Target, an HD domain-containing protein from Bacteria: MGLVGRLPHLARRFFGSLRPGGPSPDATGWAERHLLPGEVELWRRLSNPDRRHLVGVARRAVERLGDPDRPVVAAALLHDVGKVDCGLRTPGRVVATLVIAGSSPGRLEGWAGSGGVRGRIGRYFCHPEAGAVLLEAAGSDPFTVAWAREHQMPFGEWTVDRRLGEALAASDG
Starting binder, a 77-residue minibinder: MSKAQRRYKRFLYFKYKQLKENIKVVELAIKYYEEEEKKVSDSKMKKRIKALLKLLKFVLKLLKKFKKSTEEEKKKV

Backbone model:
């Protein structure tokens, strides 16, 4: 039983040691009251670390914008929702990022329909569009859908209001 | 800007954001295991943690190298 056979156990210990659970009950209640029923369903499928991060993004966006409309808060909370179907947890996302860094966009897009690890990496690469599709199906406001699609694009390509997009991007950084 | 240029620029922005996010995760993992190594008295477990730290630090170096080159390429487009 060498070190190689024990690495997954050590990785699981680290991720199990992150603050247990998702956001606090108060933070969860705050987040969910900005979400439509279909959006709450998607939100609850996100991992605990993802939900903790996204609550932080949303709170910072509210602070920057001075009490923005509900769809803007929802956009902050849900822009990464496409990750729910990629099949990668945090260690797998690190590996996927290294693979993506050494790949081309055409190859990665072609992988999204595949099975196995290649398919998971391709879906991770495509998560902005996948998220937009999920949010559309959930009944999200056009702004919330557009931000999920656009949040990783250069700002010159945004269709969303520039002030709102800049605040959301800054809150995510 | 052509379709190909827009696609490449989008790819660079996506890549850069993922590299930033994953660097933070790996840095947190390194900090966690450095503290765990101090707490562990079992020499076998200490050796396992040291090996994992070596791997994580190598991964971090790669992520940072890609982030730097991606950042430089972003400036060109």
């Amino acid at each position: 039983m060498g070190l190689v056979g024990r690495l997954p156990h050590l990785a699981r210990r680290f991720f199990g040691s992150l603050r247990p659970g998702g956001p606090s009950p108060d933070a969860t209640g705050w987040a969910e009251r900005h979400l439509l029923p279909g959006e709450v369903e998607l939100w609850r499928r996100l991992s605990n670390p993802d939900r903790r991060h996204l609550v932080g993004v949303a709170r910072r966006a509210v602070e920057r914008l001075g009490d923005p409309d509900r769809p803007v808060v929802a956009a902050a909370l849900l822009h990464d929702v496409g990750k729910v179907d990629c099949g990668l947890r945090t260690p797998g996302r690190v590996v996927a990022t290294l693979v993506i860094a050494g790949s081309s966009p055409g190859r990665l897009e072609g992988w999204a329909g595949s099975g196995g690890v290649r398919g998971r990496i391709g879906r991770y690469f495509c998560h902005p569009e996948a998220g937009a599709v999920l949010l559309e199906a959930a009944g999200s406001d056009p702004f919330t859908v557009a931000w999920a699609r656009e949040h990783q694009m250069p700002f010159g390509e945004w269709t969303v209001d520039r002030r709102l997009g800049e605040a959301l991007a800054a809150s995510d950084g | 800007m052509s379709k190909a240029q827009r696609r490449y620029k989008r790819f660079l922005y996506f890549k850069y954001k993922q590299l930033k996010e994953n660097i933070k995760v790996v840095e947190l993992a390194i900090k966690y295991y450095e503290e765990e190594e101090k707490k562990v008295s079992d020499s076998k477990m200490k050796k396992r943690i040291k090996a994992l730290l070596k791997l994580l630090k190598f991964v971090l170096k790669l992520l940072k190298k890609f982030k730097k080159s991606t950042e430089e390429e972003k400036k060109k487009v």

The binder's first helix supplied most of the interface, and its second helix added a smaller share. Near the middle of helix 1, the binder's F14 sat among the target's I100, F125, H127, P128 and Q152, with F11 beside it on P105 and F125. Further along, L19 and N22 met the target's V94 and T97, and Y32 and Y33 reached its F14. Charged pairs lay around these contacts: binder R7 with target E109, R10 with E157, K17 with D172, and E36 with R13. From helix 2, L63 and F66 packed against the target's L98.

The structures and outcomes described here were all computed; no experiment stands behind any of them. Each variant was compared with the best design so far.

## Variant 1: F11M

F11, on helix 1, packed on the target's P105 and F125. The substitution replaced its aromatic ring with methionine's flexible, unbranched chain.

Variant F11M -> a large predicted loss of affinity. M11 kept P105 but lost F125, and the neighboring F14 let go of P128. Methionine probably could not replace the flat aromatic surface here. The starting design remained the best so far.

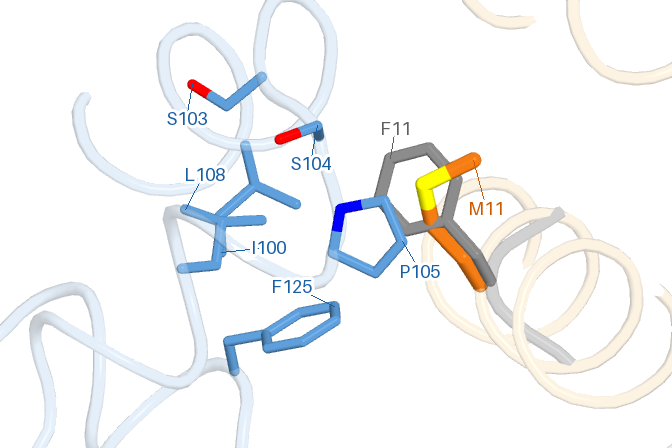
Close-up of F11M, with the old side chain in gray, the new one in orange, and the target's I100, S103, S104, P105, L108 and F125 in blue. Here and below, any dashes link polar atoms that lie close in one sampled model; some don't hold up in repeat predictions, and the text doesn't count them.

## Variant 2: K31A

K31, also on helix 1, had no steady contact with the target. Alanine removed both its charge and most of its length.

With K31A, the binder was expected to bind about as tightly as before. A31 made no steady contact either, which fits a position that takes little part in the interface. The substitution was not carried forward.

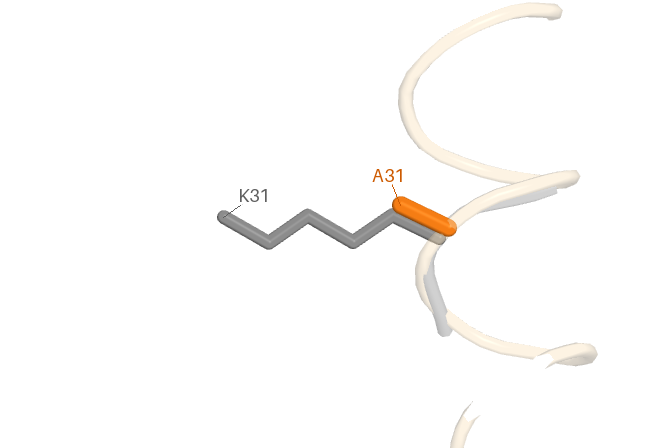
Close-up of K31A, where no target residue is close enough to be drawn.

## Variant 3: Y33F

Y33 packed on the target's F14 and hydrogen-bonded to the backbone of L10 and F14. Phenylalanine keeps the ring but lacks the hydroxyl.

Where Y33F was made, predicted affinity was roughly preserved. F33 still packed on the target's F14, though the hydrogen bonds were gone, as was the contact between the binder's L52 and the target's L10. The ring may matter more than the hydroxyl here. The best design so far stayed unchanged.

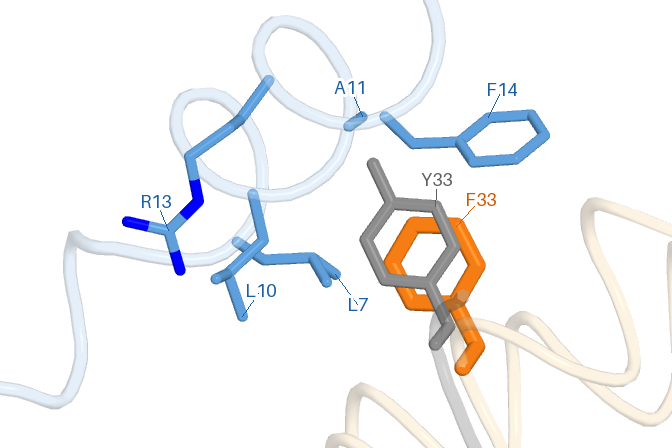
Close-up of Y33F beside the target's L7, L10, A11, R13 and F14.

## Variant 4: K17R, K24E, L28F and L63V

Four substitutions came together. K17 packed on the target's Q152 and formed a salt bridge with D172; K24 hydrogen-bonded to the backbone of G173; L28 packed on F14; and L63, on helix 2, packed on L98.

In silico, the combination should greatly lower affinity for the target. The model gave no reliable placement for the new side chains, so the contacts cannot show which change did the harm. None was kept.

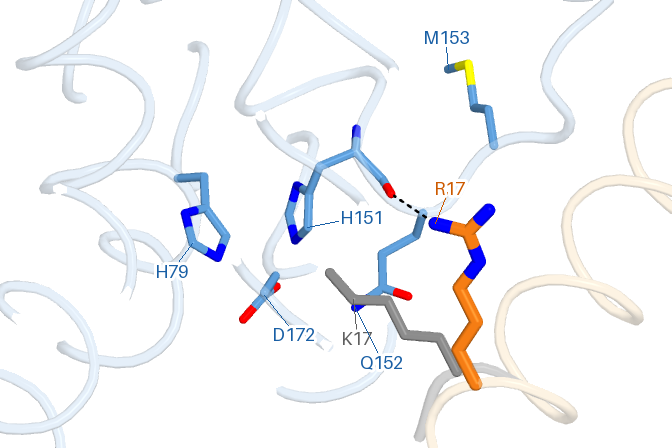
Close-up of K17R near the target's H79, H151, Q152, M153 and D172.

## Variant 5: F14N, Q18D, L19W and A51F

F14 held its cluster of I100, F125, H127, P128 and Q152. Q18 packed on T97 and Y124 and hydrogen-bonded to Y124 and Q152, L19 packed on T97, and A51 on helix 2 touched L3. The new residues were polar, acidic, and in two cases large and aromatic.

Variant F14N, Q18D, L19W, A51F -> a large predicted loss of affinity. Trading F14's ring for a small polar group is a plausible contributor, but with no trustworthy pose the blame cannot be divided. The best design so far stood.

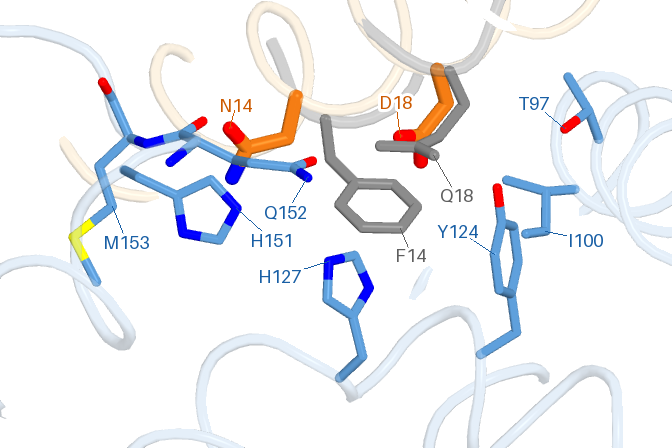
Close-up of Q18D and F14N, laid onto the earlier design's pose, with the target's T97, I100, Y124, H127, H151, Q152 and M153.

## Variant 6: K15L

K15 packed on the target's A101. Leucine exchanged its charged chain for a shorter, greasy one.

With K15L, the binder was expected to bind about as tightly. L15 packed on I100 as well as A101, yet this added hydrophobic contact brought no clear predicted benefit, and the contacts do not explain why. K15 stayed.

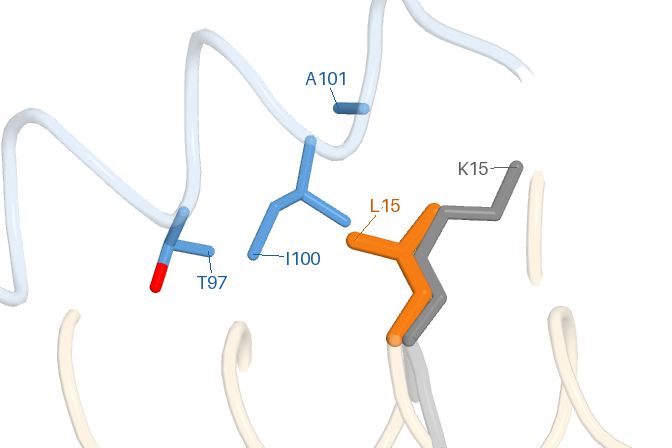
Close-up of K15L near the target's T97, I100 and A101.

## Variant 7: R6F, F14M, N22H and Y32F

R6 packed on the target's E157, and F14 filled its usual cluster. N22 packed on V94 and hydrogen-bonded to that residue's backbone and to T97. Y32 packed on F14 and S17 of the target.

Where these four were made, predicted affinity fell sharply. No dependable contacts were modelled for the new residues, so the cause stays open, although the loss of F14's aromatic ring may have contributed. The substitutions were dropped.

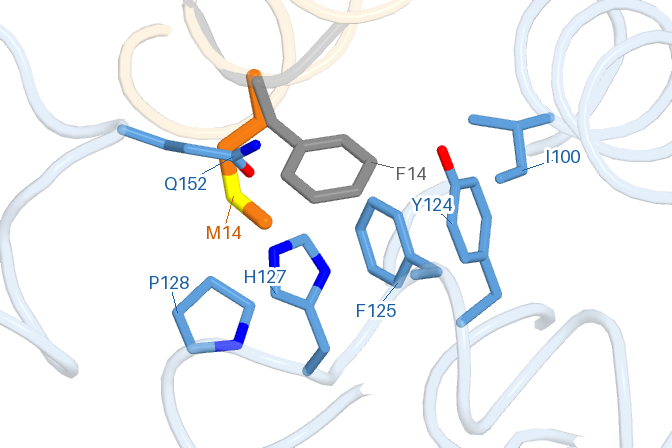
Close-up of F14M with the target's I100, Y124, F125, H127, P128 and Q152.

## Variant 8: Y13R, F14V, E21S and R48P

Y13 packed on the target's P154, and F14 on its cluster. E21 lay near D172, a like charge. R48, on helix 2, sat near the binder's own R6 and had no listed contact with the target. Proline at that position could also disturb the helix.

In silico, this set should greatly lower affinity for the target. Valine is much smaller than phenylalanine, but the proline is an equally reasonable suspect, and the uncertain pose cannot separate them. The best design so far was retained.

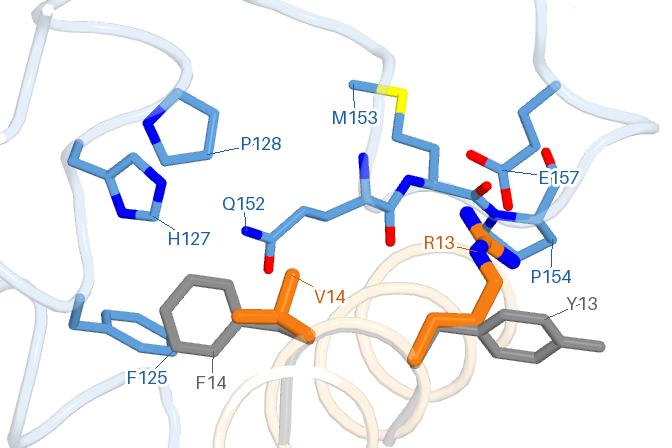
Close-up of F14V and Y13R, laid onto the earlier design's pose, with the target's F125, H127, P128, Q152, M153, P154 and E157.

## Variant 9: L19T

L19 packed on the target's T97. Threonine is smaller and more polar.

Variant L19T -> a large predicted loss of affinity. T19 made only marginal contact with T97, while Q18 lost its packing there and F14 lost P128. The likely reason is that threonine offered too little hydrophobic surface. L19 remained in place.

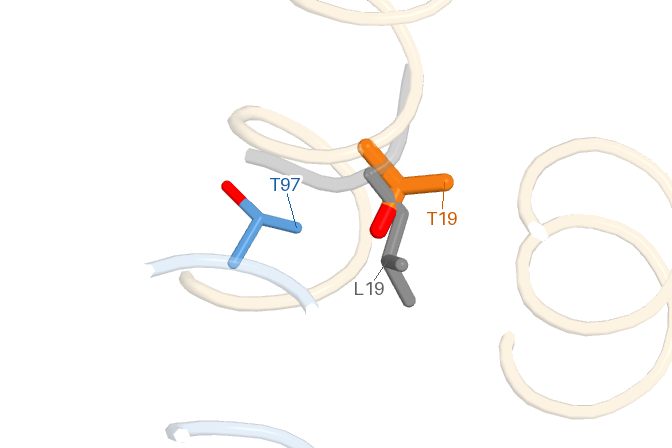
Close-up of L19T beside the target's T97.

## Variant 10: E36S

E36, near the end of helix 1, formed a salt bridge with the target's R13. Serine has no charge.

With E36S, the binder was expected to bind about as tightly. S36 had no steady contact, so the salt bridge probably contributed little to the prediction. F11 also gained a contact with L108. E36 was kept.

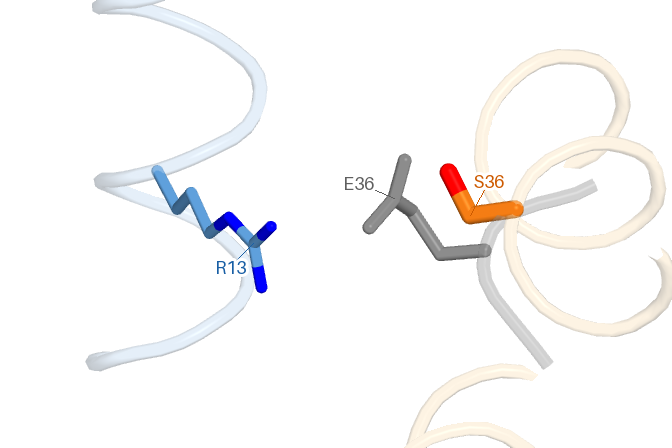
Close-up of E36S and the target's R13.

## Variant 11: K9R, R10L, F11W and N22Q

K9 packed on the target's P154. R10 packed on M153 and E157 and formed a salt bridge with E157. F11 packed on P105 and F125, and N22 had its contacts at V94 and T97.

Where these four were made, predicted affinity slipped. R9 gained a salt bridge with E157, L10 lost one, W11 kept both of F11's contacts, and Q22 packed on R93, V94 and T97. Elsewhere, the salt bridges from K17 to D172 and from E36 to R13 disappeared. Those lost charge pairs may have mattered, but the effects cannot be separated. Nothing was carried forward.

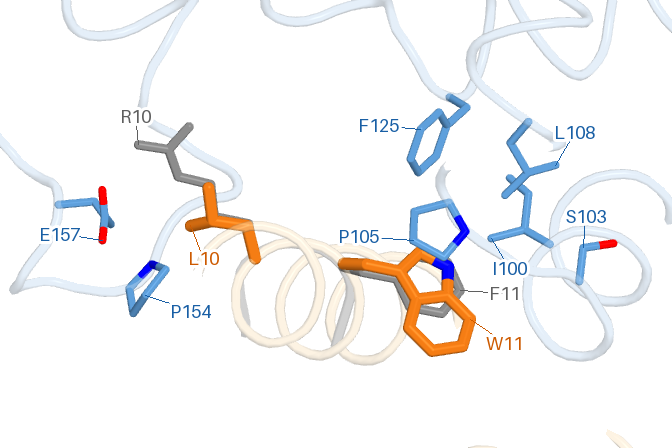
Close-up of F11W and R10L with the target's I100, S103, P105, L108, F125, P154 and E157.

## Variant 12: Q5R, K17Y, L19F and Y33F

Q5 had no steady target contact. K17 packed on Q152 and paired with D172, L19 packed on T97, and Y33 contacted L10 and F14. Three of the new residues were aromatic.

In silico, this combination should raise affinity for the target. Y17 kept Q152 but gave up the salt bridge, F19 reached A101 as well as T97, and F33 packed on L10, A11 and F14. F11 also gained I100, S103 and S104. Extra aromatic packing is the likely reason, though no single substitution can take the credit; Y33F alone had made little difference. All four were carried forward in the new best design.

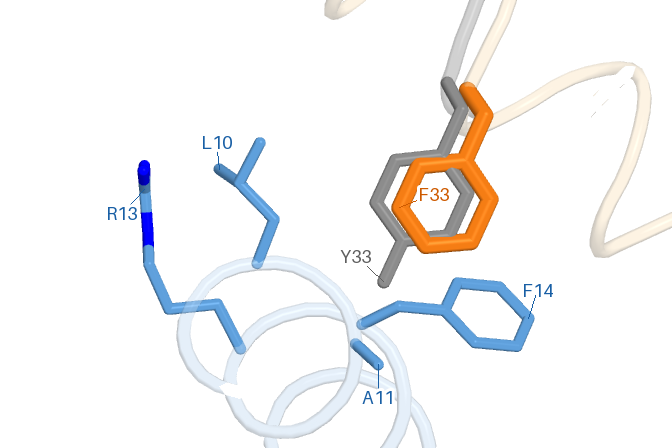
Close-up of Y33F with the target's L10, A11, R13 and F14.

## Variant 13: R10Q

R10 still packed on the target's M153 and E157 and formed a salt bridge with E157. Glutamine is polar but uncharged.

Variant R10Q -> approximate parity in predicted affinity. Q10 hydrogen-bonded to E157, and R6 formed a salt bridge with that same residue, which may have compensated for the lost charge. R10 was retained.

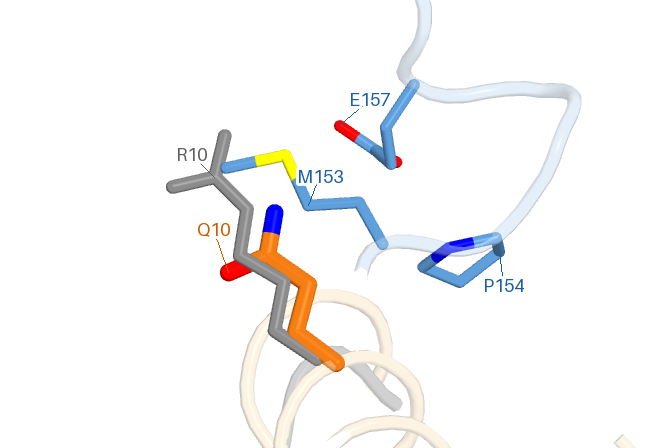
Close-up of R10Q near the target's M153, P154 and E157.

## Variant 14: Y13V, F14H, K20H and V59M

Y13 packed on the target's M153 and P154, and F14 on its cluster. K20 lay at the edge of G173, and V59 on helix 2 had only slight contact with V94 and L98.

With these four, the binder was expected to bind far less tightly. Histidine is aromatic but more polar than phenylalanine, which may suit F14's position poorly. Without a reliable pose, that remains a guess. The design from variant 12 stayed in front.

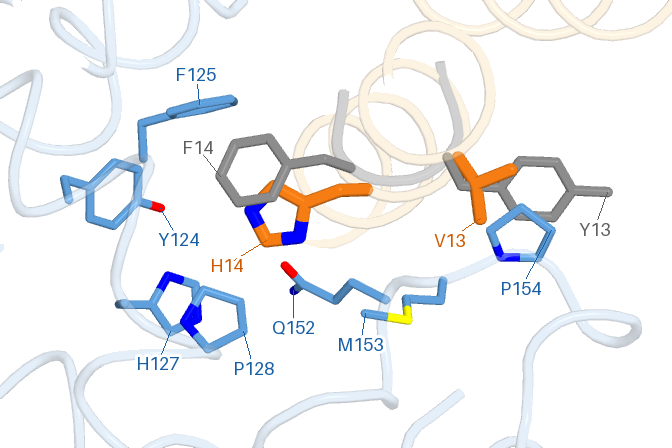
Close-up of F14H and Y13V, laid onto the earlier design's pose, with the target's Y124, F125, H127, P128, Q152, M153 and P154.

## Variant 15: N22Q

N22 packed on the target's V94 and hydrogen-bonded to its backbone and to T97. Glutamine carries the same amide on a longer chain.

Where N22Q was made, predicted affinity climbed. Q22 packed on R93, V94 and T97 and hydrogen-bonded to Y124. The extra length probably allowed the wider set of contacts while keeping a polar end. N22Q joined the four earlier substitutions in the new best design.

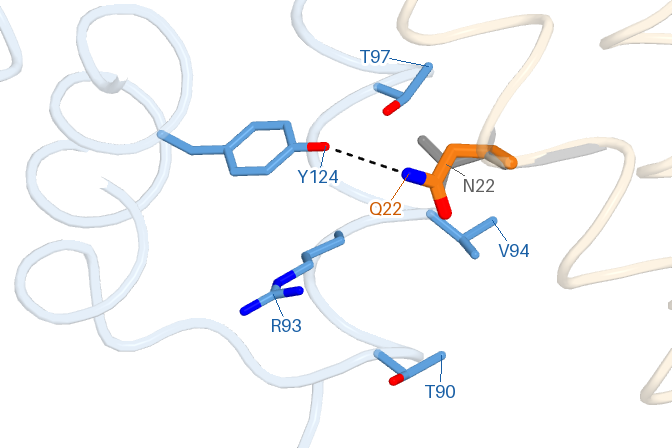
Close-up of N22Q with the target's T90, R93, V94, T97 and Y124.

## Variant 16: R7S

R7 packed on the target's P105 and formed a salt bridge with E109. Serine is short and uncharged.

In silico, R7S should lower affinity for the target. S7 had only a trace of contact with P105 and no partner for E109's charge, which probably accounts for the loss. R7 was kept.

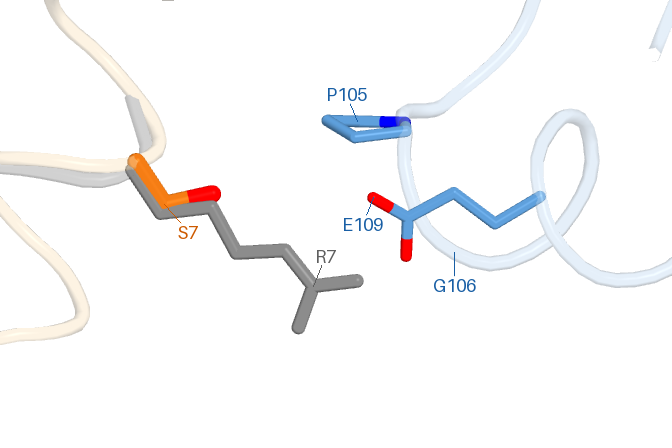
Close-up of R7S beside the target's P105, G106 and E109.

## The resulting design

The best design overall was the one reached with variant 15, carrying Q5R, K17Y, L19F, N22Q and Y33F. Its predicted affinity was far better than the starting binder's.

Final binder: MSKARRRYKRFLYFKYYQFKEQIKVVELAIKYFEEEEKKVSDSKMKKRIKALLKLLKFVLKLLKKFKKSTEEEKKKV

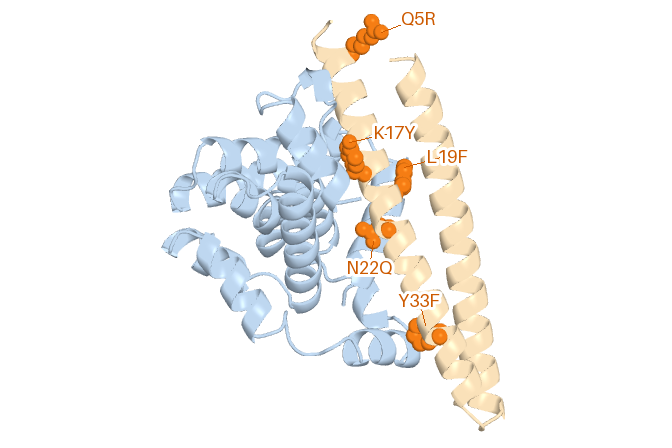
The whole final complex, with the target in pale blue, the binder in pale orange, and the side chains that differ from the start as orange spheres.

## What this target wants from a binder

The predictions favor a first helix with an aromatic and hydrophobic core. Position 11 favors phenylalanine: methionine alone was costly, while tryptophan appeared only in a weaker combination. Position 14 also seems to want phenylalanine, since every set that replaced it fared much worse, but it was never tested alone. Position 19 needs hydrophobic bulk near T97 and A101. Threonine was a poor substitute, and phenylalanine appeared in a successful set, whereas tryptophan came in a failed one.

At position 22, a long, neutral, polar side chain is favored, with glutamine clearly helping on its own in the later design. At position 7, a positive charge facing E109 is worth keeping. Position 33 tolerates either tyrosine or phenylalanine, so the ring appears to be enough.

Other positions give more freedom. Removing the charge at 36, or at 10 when glutamine replaced arginine, cost little in the predictions, and positions 15 and 31 accepted the single changes tried. The main things to avoid are shrinking the hydrophobic residues at the center of helix 1 and removing R7's charge. Where substitutions were tested only in groups, their separate effects remain unknown.